# Designing a nanobody against ribonuclease P protein

The target is the protein component of ribonuclease P from Bacteroidota.

Target sequence: MGLSFPKKEKLKSKKLIDQLFVEGKSVSNYPIKLIYLKTELPFDVPVQAGFTVPKKNFKSAVKRNRIKRLMRESYRLNKALVFNNSKGSFAFLFLYLGKEMPDYSLVEKNLKAALHKFKKKIEDE

Starting nanobody: QVQLQESGGGLVQPGGSLRLSCAASGFNFEYEDMYWVRQAPEKGLEWVSTIHSFIDKTYYKESVKGRFTVSRDNAKNTLYLQMNSLKPEDAAQYYCATDLDVRNLENSGYRGQGTQVTVSS

Folding the sequences together gives this model.
């Protein structure tokens, strides 16, 4: 399994992101929340993923970008957990819910746990 | 156990206003997205509004956009719906909800008992 995170796997469509917020389902493992939506994607990939940090918790763009990088790196290294699913293609949006700056270990542990919860939820459908 | 209690419904004339409240307990309210849905006697459940837990964004059914405002107070575990310029078409039992699949309202989420909104002259 490749560990890259190429452009075709990045969620950038405003339409899809808005759709995620209106129709998406979620799983959480505090401080990580994953909003997901089963949908057709513009490329032949199983998942497009995006990452966000609420401005109300972190006013500094530098801090928000640092948290986003931690989430992206964690996802990149663990995406195999969800890339071989048999349930179709998904748009993902990861949110950092914490109010304090995390280290990588905290992000990775909880983002991985959120991915396992996603797998269980879609397999139960 | 998720518990949701809606209140604030009543009878109002067309053009009037009502403010609904939803008291939440049994879950961590501040981490959960919250929804308003409604049901008229001749219609199924209908999504009305979404407010997200950590993104400062709200979403509305097109027919209520500009007239309804959803808000939340995380300190009080309370969700609100301000309804202005009410129309007869808005008459329904209104429910707050969490863990909702907007694509499958009938078979998803947790919702309270509802509060009745009646609009008549």
């Amino acid at each position: 399994m490749g560990l890259s995170f190429p452009k075709k796997e990045k969620l950038k469509s405003k339409k899809l992101i808005d759709q995620l917020f209106v129709e998406g389902k979620s799983v959480s493992n505090y401080p990580i929340k994953l909003i997901y939506l089963k949908t057709e994607l513009p490329f032949d990939v199983p998942v497009q993923a995006g990452f966000t940090v609420p401005k109300k918790n972190f006013k500094s763009a530098v801090k928000r970008n640092r948290i986003k990088r931690l989430m992206r790196e964690s996802y990149r290294l663990n995406k195999a957990l969800v890339f071989n699913n048999s349930k179709g293609s998904f748009a993902f949006l990861f949110l950092y819910l914490g109010k304090e700056m995390p280290d990588y270990s905290l992000v990775e542990k909880n983002l991985k746990a959120a991915l396992h919860k996603f797998k269980k939820k879609i397999e139960d459908e | 156990q998720v518990q949701l209690q809606e209140s604030g419904g009543g009878l109002v004339q067309p053009g009037g206003s009502l403010r609904l409240s939803c008291a939440a307990s049994g879950f961590n309210f501040e981490y959960e997205d919250m929804y308003w849905v409604r049901q008229a006697p001749e219609k199924g459940l209908e999504w009305v509004s979404t407010i997200h837990s950590f993104i400062d964004k709200t979403y509305y059914k097109e027919s209520v956009k500009g007239r309804f405002t959803v808000s939340r107070d995380n300190a009080k575990n309370t969700l609100y719906l301000q309804m202005n310029s009410l129309k007869p078409e808005d008459a329904a039992q209104y429910y707050c909800a969490t863990d909702l699949d907007v694509r499958n309202l009938e078979n998803s989420g947790y919702r309270g008992q509802g509060t009745q909104v009646t609009v008549s002259s």

Every structure and outcome here is a model's prediction, and none comes from an experiment.

## CDR2 at target F21

We begin with I to N at position 55, numbering sequentially along each chain. The binder's I55 rests against target F21 and L95. The substitution is predicted to be neutral, and we keep isoleucine. N55 has no lasting partner, but binder F54 now reaches F21, perhaps compensating.

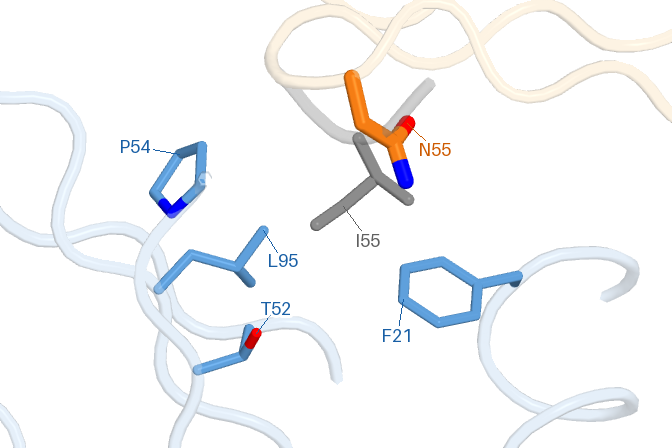
I to N at position 55, with the old side chain gray, the new one orange, and target F21, T52, P54 and L95 blue. These views use one predicted model apiece and draw its polar contacts as dashes; the text goes by what most predictions agree on, which may be fewer bonds.

## CDR3 and CDR1

Next comes R to F at position 103. This CDR3 arginine forms a salt bridge with target E23, touches L37 and hydrogen-bonds to the K38 backbone. Computed binding goes down. No reliable pose emerges, but a phenyl ring cannot supply either polar interaction, which is a likely cause.

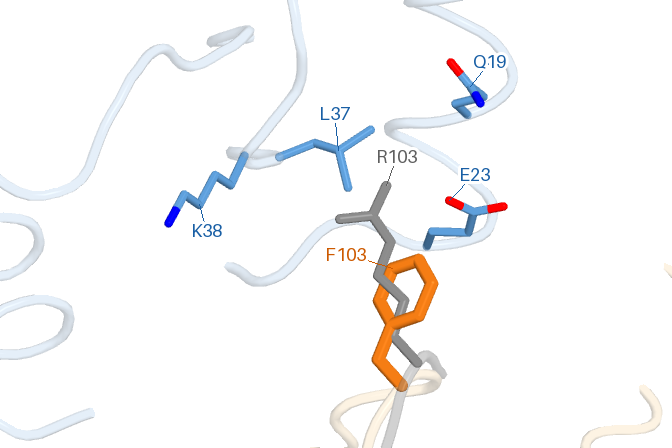
R to F at position 103, with target Q19, E23, L37 and K38.

Nearby, binder D101 lies against target K25. With D to Y at position 101, the design is expected to be a weaker binder. Its placement is uncertain, though a small acid plausibly suits the lysine better than a bulky ring does.

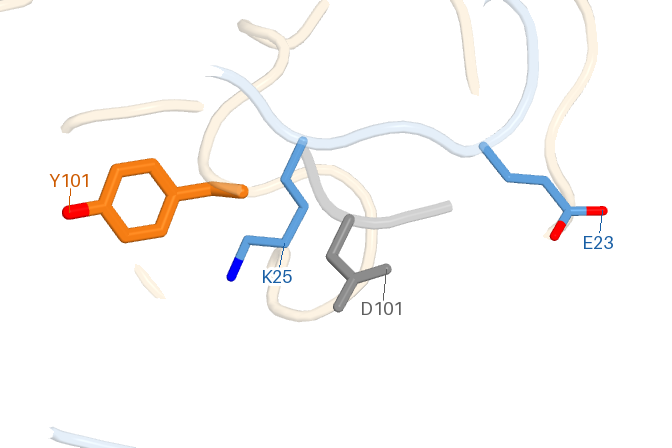
D to Y at position 101, overlaid on the earlier pose, with target E23 and K25.

In CDR1, Y to A at position 31 changes a residue that touches target Y30 and makes a backbone hydrogen bond to K33. Computed binding hardly changes, and tyrosine stays. Alanine holds no steady contact, but binder F54 picks up target F21 and I35, possibly offsetting the loss.

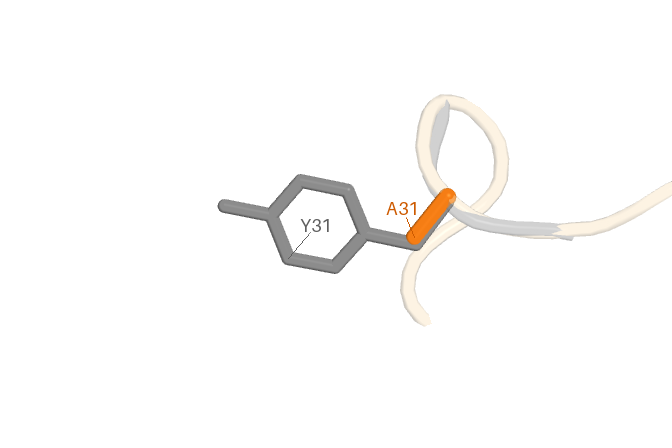
Y to A at position 31, with the old binder overlaid on the new pose.

What about R to Q at position 103, a polar replacement for the arginine that engages target E23, L37 and K38? This design scores below the parent sequence and has no dependable pose. Hydrogen-bonding ability alone seems insufficient without arginine's charge or reach.

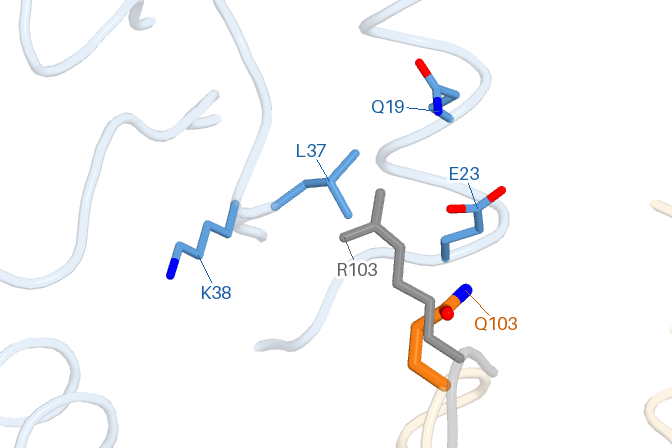
R to Q at position 103, beside target Q19, E23, L37 and K38.

Now take L to P at position 105, where the CDR3 leucine has no steady contact with the target. The substitution is predicted to be beneficial and enters the parent sequence. Proline has no steady partner either, so contacts don't explain the gain. It may restrict the loop to a useful shape.

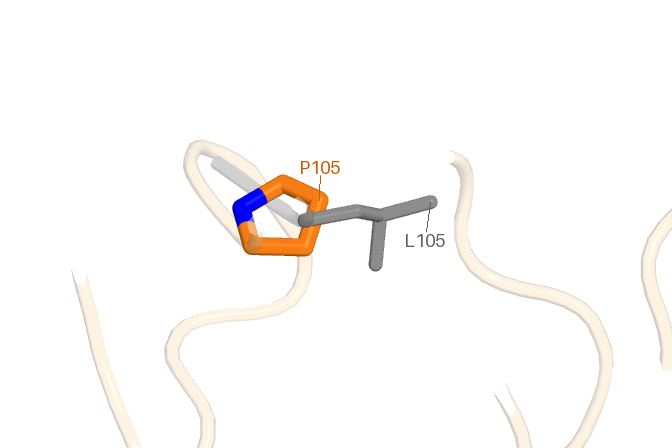
L to P at position 105 of the binder.

D to E at position 101 lengthens the acid beside target K25 by one carbon. The design is predicted to bind worse. We have no trustworthy pose, but keeping the charge is apparently not enough.

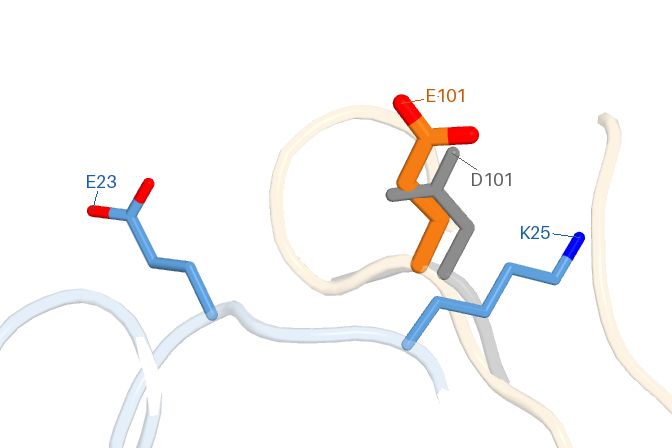
D to E at position 101, with target E23 and K25.

D to N at position 101 instead keeps the size of that K25 neighbor and removes its charge. Computed binding goes down, with the pose again unresolved. Together, the three replacements suggest that this parent sequence needs both aspartate's length and its charge.

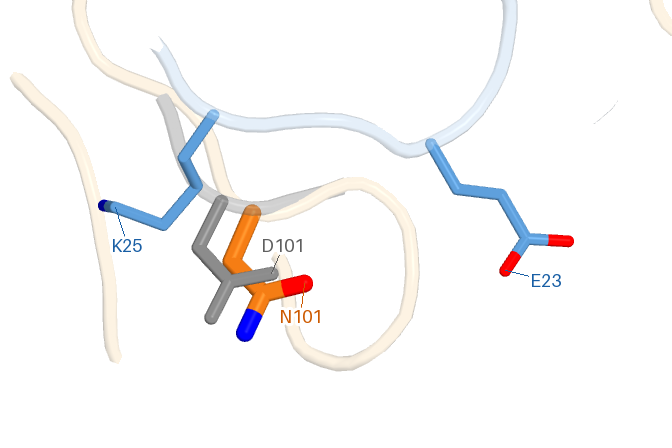
D to N at position 101, beside target E23 and K25.

## CDR2 at target F21 and V22

Binder Y59 leans on target F21 and V22. With Y to V at position 59, we get a design expected to be a stronger binder, and we carry it forward. Valine keeps only V22, and the pose shifts. Binder D33 gains a hydrogen bond to target S26, binder S53 a backbone hydrogen bond to target K33, and binder F54 a contact with target Y30.

Meanwhile, the backbone hydrogen bonds from binder Y31 to target K33 and from binder S53 to target K56 disappear, and D101 leaves target K25. The smaller side chain may let the whole nanobody settle more favorably.

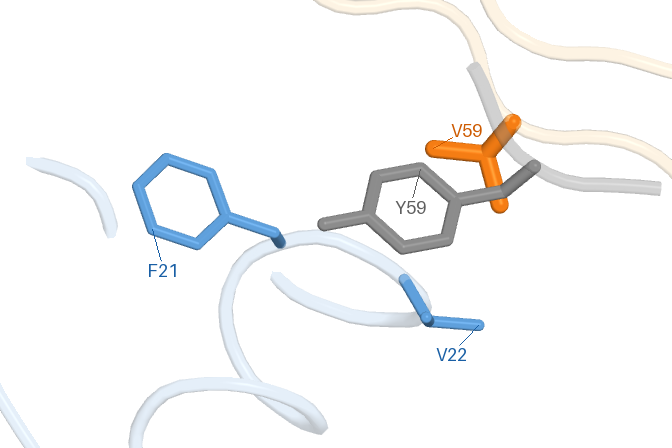
Y to V at position 59, with target F21 and V22.

## Target E23, K33 and Y30

In this pose, binder R103 touches target E23 and still bonds to the K38 backbone. R to Y at position 103 is predicted to be strongly deleterious. The complex cannot be placed reliably, but like phenylalanine and glutamine, tyrosine lacks the long, positively charged arm this site appears to prefer.

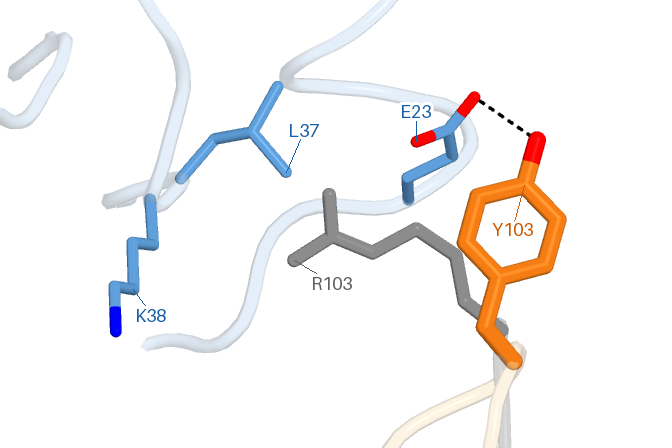
R to Y at position 103, with target E23, L37 and K38.

Back in CDR2, S53 hydrogen-bonds to target K33 through both backbone and side chain. S to Y at position 53 scores far below the parent sequence. With no clear pose, we can only infer that the ring crowds a closely fitted polar site.

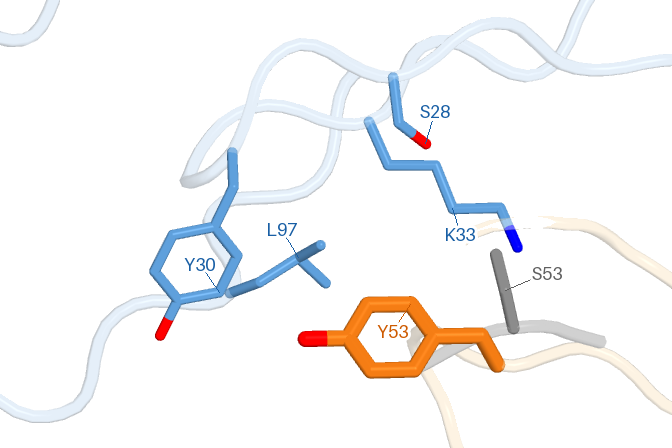
S to Y at position 53, overlaid on the earlier pose, with target S28, Y30, K33 and L97.

Y to N at position 31 replaces the ring resting on target Y30. Computed binding goes down sharply. Asparagine merely grazes target K33, the pose moves, and the contacts that binder D33, S53 and F54 gained with V59 all vanish. Alanine was tolerated in an earlier parent sequence, so the ring may matter more in the current pose, or asparagine itself may fit poorly.

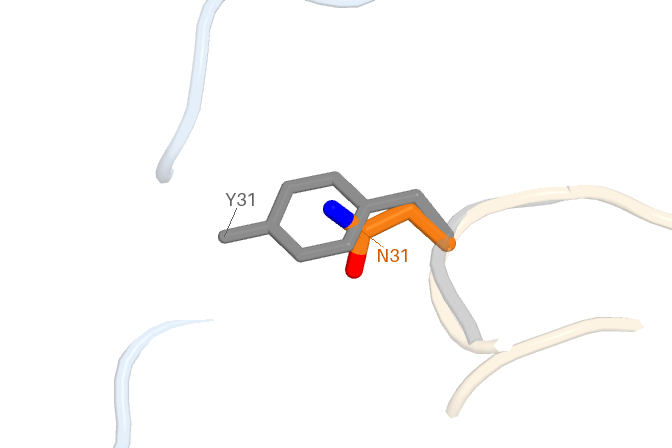
Y to N at position 31, with the old binder overlaid on the new pose.

## The tip and flank of CDR2

Binder F54 sits against target Y30 and L97. F to V at position 54 is predicted to bind worse. Valine touches target P54 and L97, and binder I55 also reaches P54. The binder loses the D33 hydrogen bond to target S26 and the S53 backbone bond to target K33, while the salt bridge to target K25 passes from binder D99 to D101. The lost hydrogen bonds may outweigh the new packing.

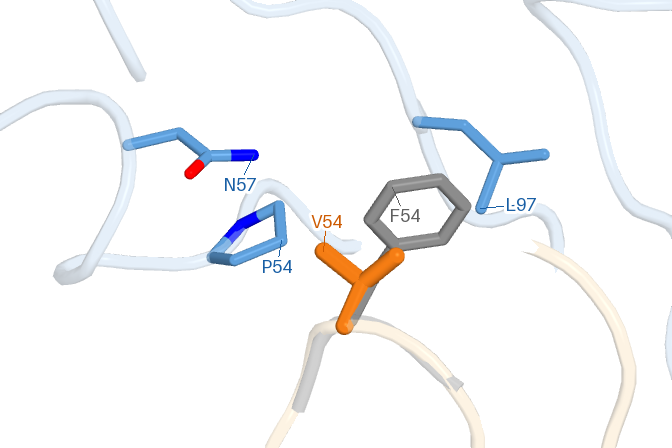
F to V at position 54, with the old binder overlaid on the new pose, beside target P54, N57 and L97.

K to L at position 57 changes a side chain lying on target F21. Computed binding goes up, and this becomes the parent sequence. Leucine keeps that contact, probably suiting the aromatic ring better because it carries no charge. Elsewhere, binder H52 bonds to target K33 and binder F54 meets target S28. Binder H52 and I55 stop packing against F21, and binder D56 loses its salt bridge to target K56.

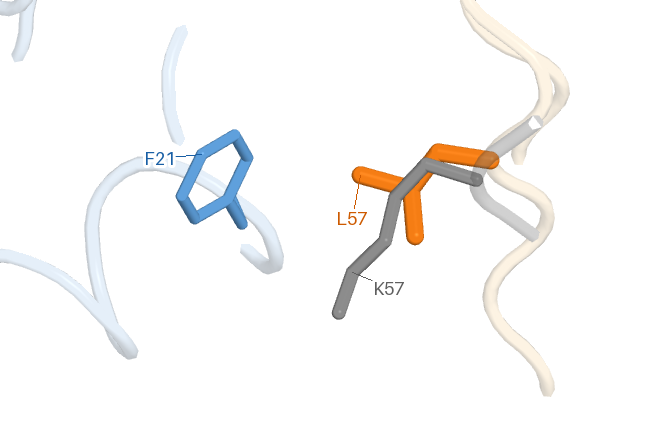
K to L at position 57, with target F21.

Consider S to R at position 53, at the serine bonded to target K33. The design is expected to be a much weaker binder, and its pose is unsettled. As with tyrosine, bulk is a likely problem, here perhaps compounded by repulsion from the lysine.

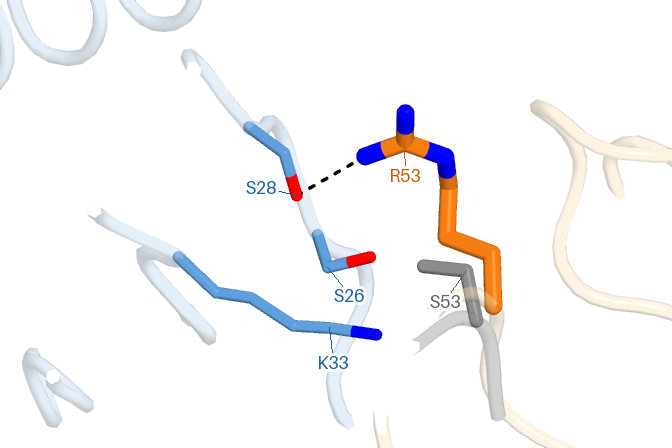
S to R at position 53, with target S26, S28 and K33.

F to G at position 54 removes the side chain now touching target S28, Y30 and L97. The design scores above the parent sequence and replaces it. Glycine only brushes L97, but binder Y31 trades packing against target S28 for a backbone hydrogen bond to it and settles onto target Y30. Binder H52 gives up its bond to target K33 and packs against F21 again.

Since valine was unfavorable, albeit before L57 arrived, shrinking the side chain seems an incomplete explanation. Glycine's backbone freedom may help the loops adjust in a way that branched valine cannot.

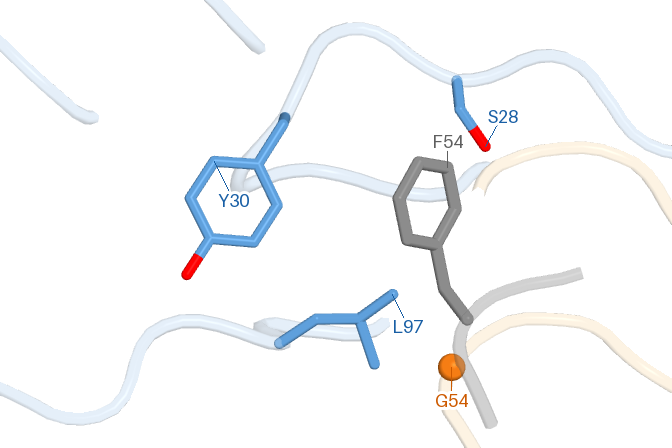
F to G at position 54, with target S28, Y30 and L97.

L to A at position 57 shortens the leucine resting on target F21. The substitution is predicted to be deleterious, so leucine stays. Alanine makes no lasting contact, presumably because it cannot reach the ring.

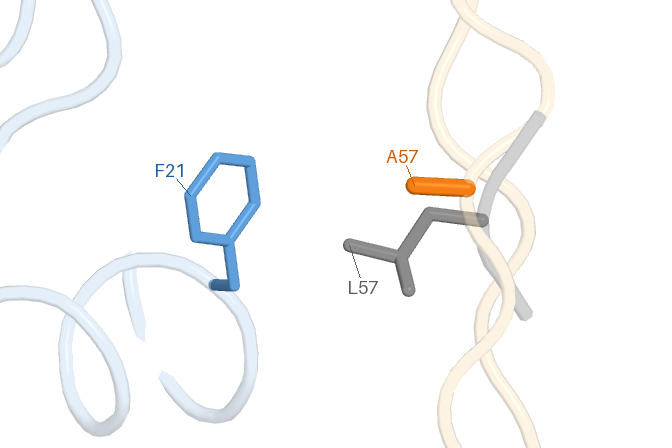
L to A at position 57, beside target F21.

## The whole interface

The best design combines L to P at position 105, Y to V at position 59, K to L at position 57 and F to G at position 54. It is predicted to bind far better than the starting nanobody, with a confidently modelled interface.

Final nanobody: QVQLQESGGGLVQPGGSLRLSCAASGFNFEYEDMYWVRQAPEKGLEWVSTIHSGIDLTVYKESVKGRFTVSRDNAKNTLYLQMNSLKPEDAAQYYCATDLDVRNPENSGYRGQGTQVTVSS

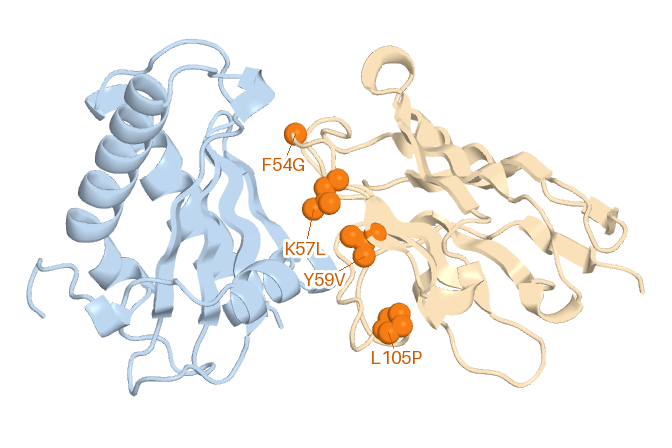
The final complex, with the target pale blue, the binder pale orange and the side chains that differ from the start as orange spheres.

So what does this target want? The predictions favor aliphatic side chains over its F21, V22 and L95, supplied by binder I55, L57 and V59. Position 57 needs more reach than alanine offers, position 59 prefers valine to tyrosine, and position 55 tolerates asparagine in the starting design. Binder H52 adds packing against F21 and a hydrogen bond to its backbone.

Beside that patch, the predictions favor closely matched polar residues. Binder D33 engages target S26 and K33, a small serine at 53 also holds K33, and binder D99 pairs with target K25 and K121. Binder V102 and R103 lie against target E23, with the arginine extending to L37 and the K38 backbone. Binder Y31 covers target Y30, while glycine at 54 and proline at 105 probably help through loop shape.

The changes to avoid, by these predictions, are bulky residues at 53, valine at 54, asparagine at 31 and uncharged replacements for R103. Aspartate is also preferred at 101, although its replacements were compared only before the pose shifted.